# Fitting a minibinder to a Clostridial nucleotidyltransferase domain

An exposed tryptophan, nearby leucines and a scattering of acidic side chains pose a mixed chemical problem: a binder must cover greasy surface while compensating polar groups for the water they lose. This site belongs to a polymerase beta nucleotidyltransferase domain-containing protein from Clostridia. All structures and outcomes here were predicted from modeled complexes, and none was measured.

Target: MTQEFVRLKRLLDMKREEELDKRRALAWLKARQVASFLRDTYGAQEVILYGSLARGDFRQGSDIDLYIKGFTGPYWQMLARAGRLAAPFEVSIVCAEDALPSLQEEVAREGVKI

Starting 69-residue binder: QRLTEDEIAALFLRRNRSPDLAAILRAHGLTPDSDVDAIISALPPEQQDPFRRQLRKFRRQVERDRARQ

Each mutant was made from the best design so far and compared with it. A swap was carried forward only where stated.

## 1. R68A

Binder R68, at the end of helix 4, lay against target S102 and formed a salt bridge with E105. Swapping it for alanine was predicted to be harmless. A68 made no lasting contact, suggesting that this peripheral ion pair contributed little, as is common when water competes for the charges.

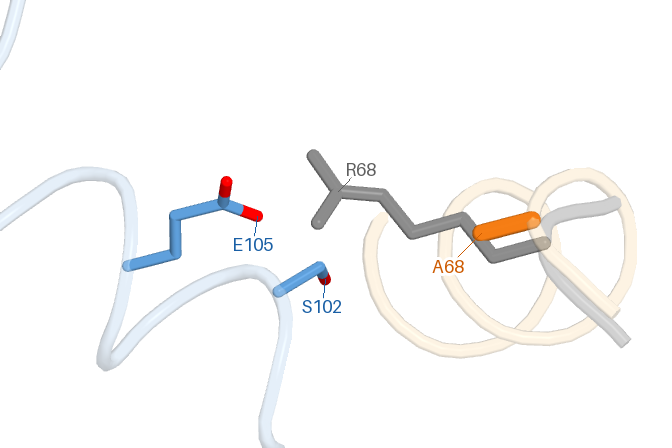
R68A beside target S102 and E105, with the old side chain in gray, the new one in orange and target residues in blue. These views use one predicted model apiece and draw its polar contacts as dashes; the description keeps to bonds found in a majority of the models.

## 2. Q47E

Binder Q47, in helix 4, rested against target W76. With glutamate there, predicted affinity stayed about level. E47 still touched W76, and binder Q54 added packing against target S92. Glutamate is nearly the same shape as glutamine, which may have preserved the contact despite the added charge.

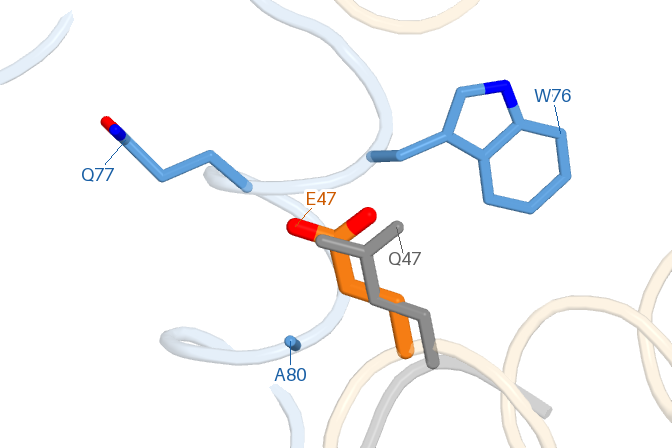
Q47E with target W76, Q77 and A80.

## 3. F58V

The ring of binder F58, in helix 4, met target L100. Predicted binding was far weaker with valine. The mutant could not be placed reliably on the target, so its contacts were unknown. Valine is shorter and less favorable in helices, so it may have left a gap beside L100 or unsettled helix 4.

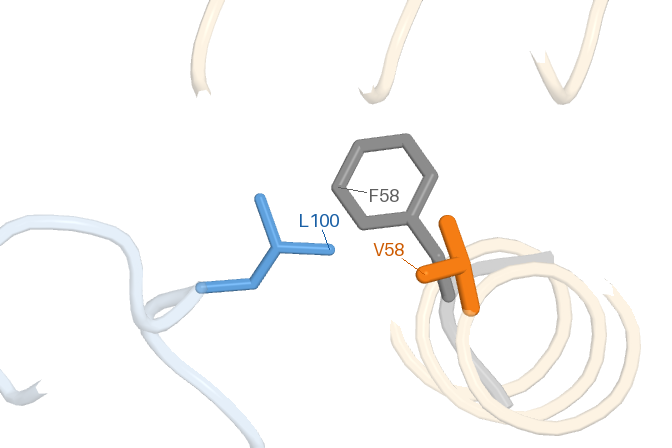
F58V beside target L100.

## 4. K57A

Binder K57, in helix 4, lay along target D63 and S92 and formed salt bridges with target D63 and D65. The alanine mutant underperformed in silico. A57 only grazed S92, and new contacts from binder Q61 and D65 to target L100 did not compensate. This acidic patch probably favored a long, positively charged partner.

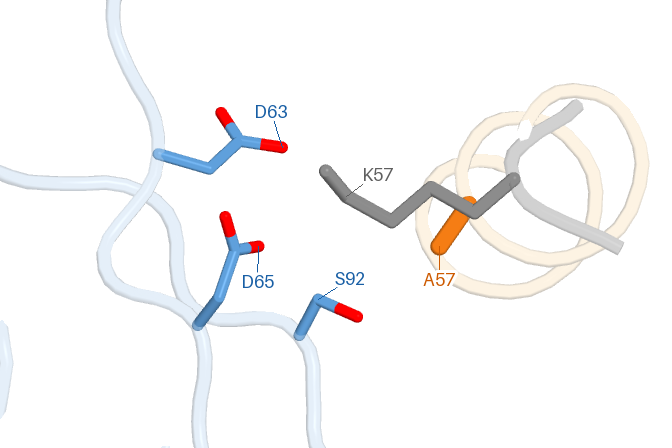
K57A with target D63, D65 and S92.

## 5. Q47L

This swap put leucine in place of binder Q47, the helix 4 neighbor of target W76. Predicted affinity rose, and Q47L was carried forward. L47 kept the W76 contact and also reached target A80. Since glutamine and glutamate had performed alike, the likely benefit was a wholly nonpolar side chain against nonpolar surface.

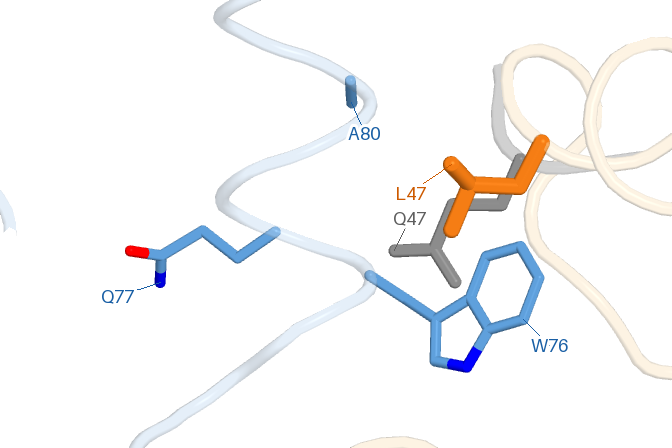
Q47L with target W76, Q77 and A80.

## 6. R53F

In the best design so far, binder R53 on helix 4 leaned on target E90 and formed salt bridges with it and D63. Phenylalanine left predicted binding essentially unchanged. Its ring spread over target D63, E90, V91 and S92, while some contacts elsewhere disappeared, including binder D20's hydrogen bond to the target Y75 backbone. Broader packing may have roughly offset the lost polar interactions.

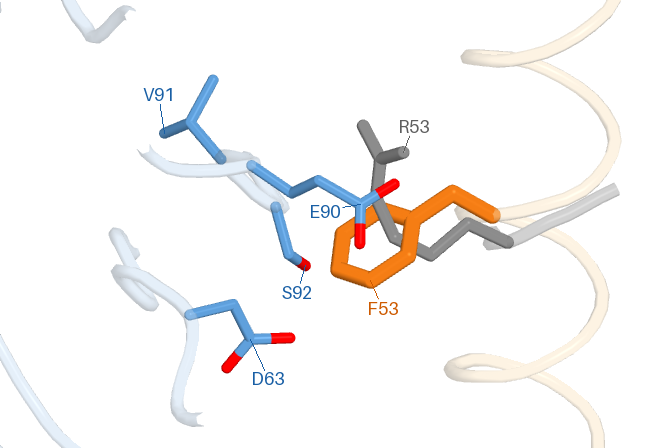
R53F with target D63, E90, V91 and S92.

## 7. D65E

Binder D65, in helix 4, touched target S102 and hydrogen-bonded to its backbone and side chain. Lengthening it to glutamate was predicted to be neutral. E65 kept those bonds and rested against target L100 and P101, while binder R15 stopped packing against target D98. Either acid apparently served S102 adequately.

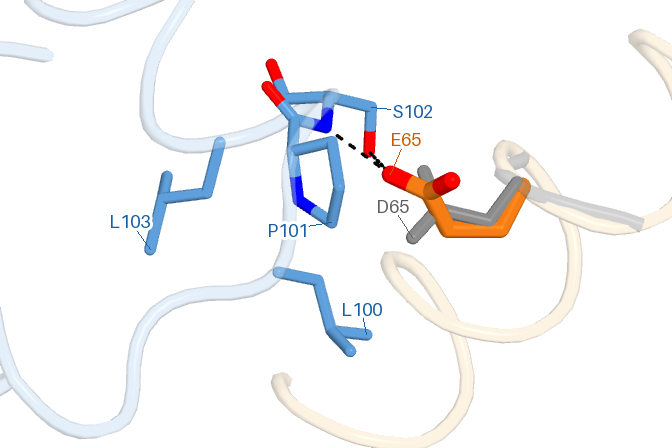
Binder swap D65E with target L100, P101, S102 and L103.

## 8. R68A

With Q47L in place, binder R68 on helix 4 held only its salt bridge to target E105. The alanine mutant performed about the same in silico. A68 again had no stable partner, reinforcing the inference that this ion pair was dispensable.

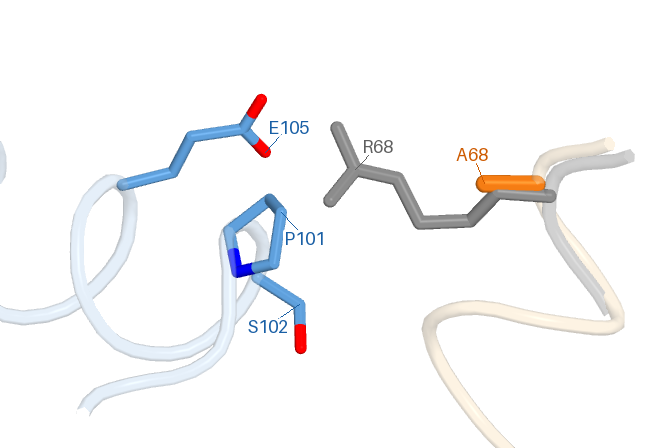
R68A with target P101, S102 and E105.

## 9. Q61Y

Binder Q61, in helix 4, hydrogen-bonded to target S102 and touched L103. Predicted binding was stronger with tyrosine, making Q47L+Q61Y the best design so far.

Y61 nestled among target L100, S102, L103 and E106, hydrogen-bonding to E106 and, through its own backbone, to S102. Tyrosine probably suited this mixed surface because its ring can cover leucines while its hydroxyl meets a carboxylate. Binder K57 also rearranged, losing its salt bridge with target D63 and gaining hydrogen bonds to target Y50 and S92.

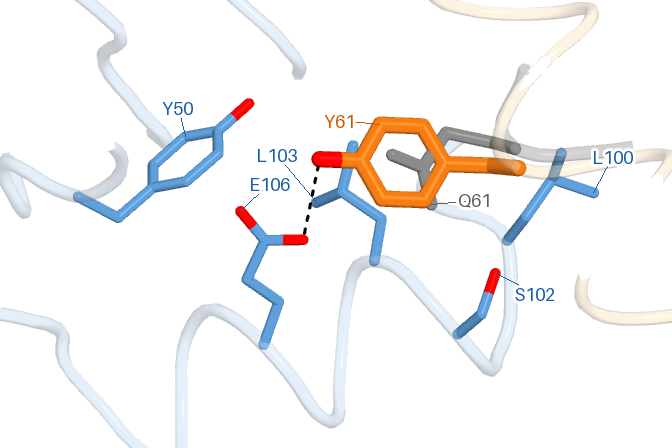
Q61Y with target Y50, L100, S102, L103 and E106.

## 10. R53F

Binder R53, on helix 4, now touched only target E90, forming a salt bridge. Predicted affinity hardly moved with phenylalanine. F53 again covered target D63, E90, V91 and S92, and binder R56 took over the E90 salt bridge, but binder K57 lost its hydrogen bonds to target Y50 and S92. Gains and losses seemed to cancel.

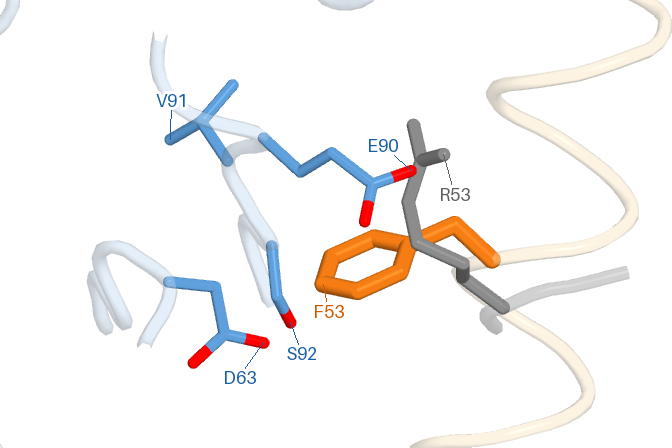
R53F beside target D63, E90, V91 and S92.

## 11. L21E

Binder L21, in helix 2, sat against target W76. Glutamate was predicted to be very harmful. E21 scarcely reached W76, and the binder shifted on the target. Binder R15 gained a salt bridge to target D98 but lost its contact with L100 and its hydrogen bonds to the D98 and A99 backbone. A charge in this greasy neighborhood probably disturbed how the binder was seated.

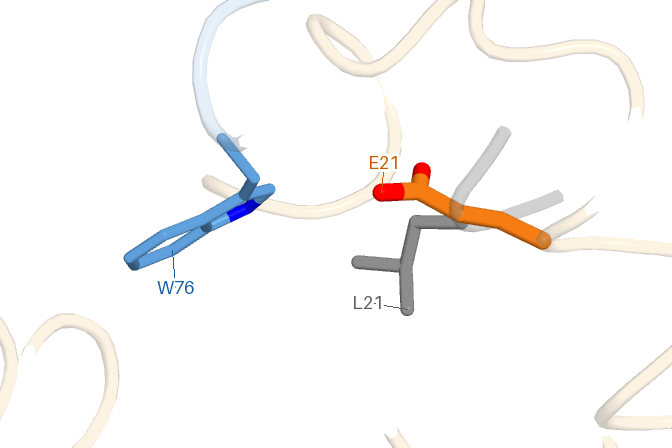
L21E beside target W76, with the old binder laid onto the new pose.

## 12. F12L

Binder F12 reached from helix 1 to target W76. Leucine was predicted to be harmless. L12 had no persistent target contact, while binder S18 gained a hydrogen bond to the target Y75 backbone. Direct contact between this position and W76 therefore appeared unnecessary.

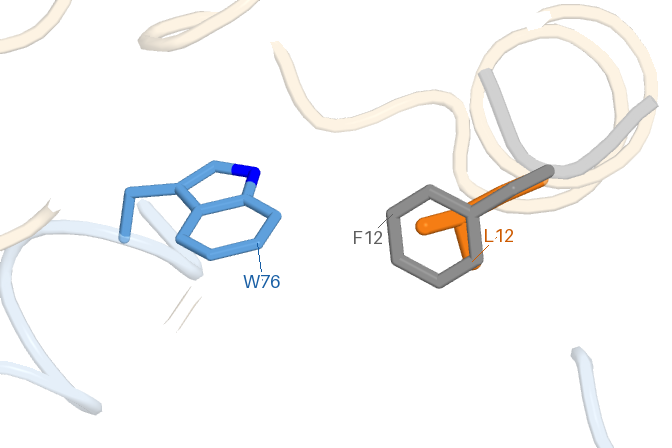
F12L beside target W76.

## 13. F12S

Here serine replaced binder F12, the helix 1 ring touching target W76. Predicted affinity fell sharply. S12 touched target Y75 and hydrogen-bonded to D98, binder L11 met W76, and binder R15 lost its hydrogen bonds to the target D98 and A99 backbone. Because leucine had been tolerated, position 12 probably needed hydrophobic bulk to hold helix 1 in place. New contacts can signal rearrangement without bringing any net benefit.

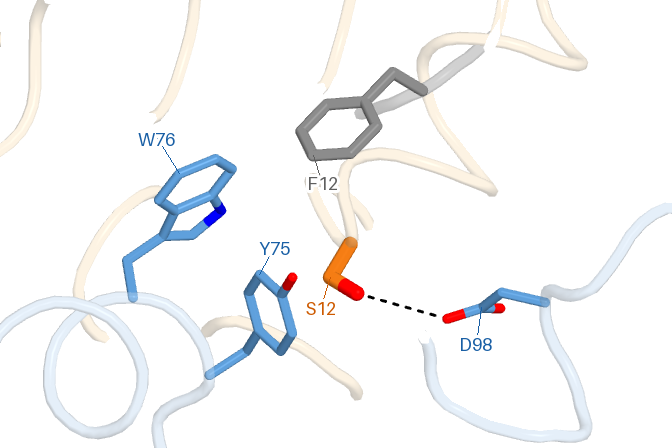
F12S with target Y75, W76 and D98, the old binder overlaid on the new pose.

## 14. L43F

Binder L43, in a loop before helix 4, had no consistent contact with the target. The phenylalanine mutant outperformed the best design so far in silico, and the swap was kept. F43 reached target W76, binder L21 lost its contact with that ring, and binder S18 settled against target Y75. The larger aromatic side chain likely covered tryptophan surface that leucine could not reach from this loop.

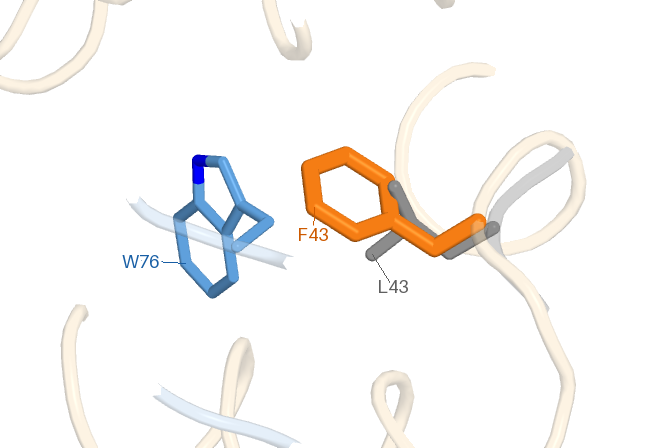
L43F beside target W76.

## 15. D20A

Binder D20, in helix 2, touched target P74 and W76 and hydrogen-bonded to the backbone of Y75, W76 and Q77. Predicted binding was much weaker with alanine. A20 made no stable contact, and binder S18 and P19 lost their contacts with target Y75 and G73. The aspartate had probably capped the start of the target helix, where backbone NH groups lack partners within the helix. A methyl group cannot accept those hydrogen bonds.

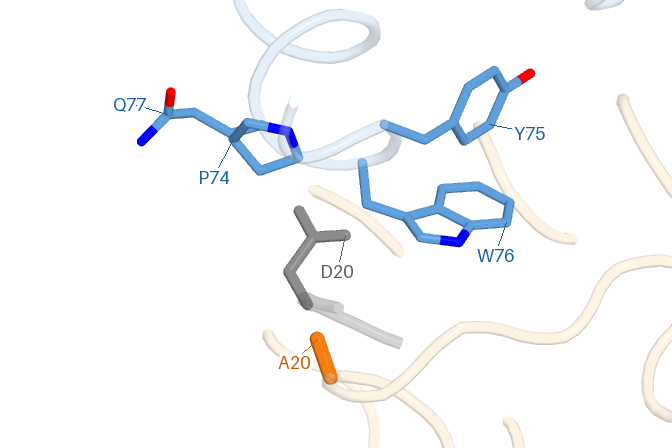
D20A with target P74, Y75, W76 and Q77.

## 16. Q54M

Binder Q54, in helix 4, hydrogen-bonded to target Y75 and lay against W76. Methionine made little difference to predicted affinity. M54 touched both rings without the hydrogen bond, and binder L47 gained contact with target L79. Nonpolar packing may have replaced a polar interaction of similar value.

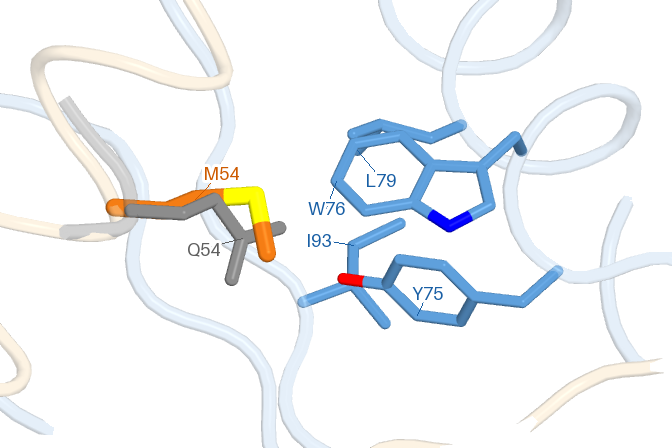
Q54M with target Y75, W76, L79 and I93.

## What this target wants from a binder

The best design overall was L43F+Q47L+Q61Y. It far outperformed the starting design in silico, and its interface was modeled with confidence.

Final design: QRLTEDEIAALFLRRNRSPDLAAILRAHGLTPDSDVDAIISAFPPELQDPFRRQLRKFRRYVERDRARQ

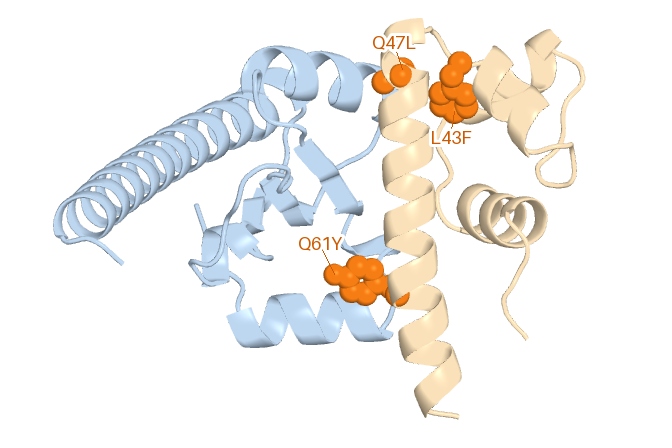
The final complex, with the target in pale blue, the binder in pale orange and the side chains from L43F+Q47L+Q61Y as orange spheres.

The predictions favored surrounding target W76 with nonpolar side chains, including binder F43, L47 and F51, while binder D20 offered a carboxylate to the adjoining backbone. Around target L100 and L103 they favored large rings: phenylalanine at binder position 58, and tyrosine at 61, which also hydrogen-bonded to target E106. Lysine at binder position 57 suited the acidic patch around target D65.

Binder positions 53, 54, 65 and 68 tolerated the swaps tried, without predicted gain. The changes to avoid, according to the predictions, were trimming binder D20, K57 or F58, putting an acid at position 21, and exchanging hydrophobic bulk at position 12 for a small polar side chain.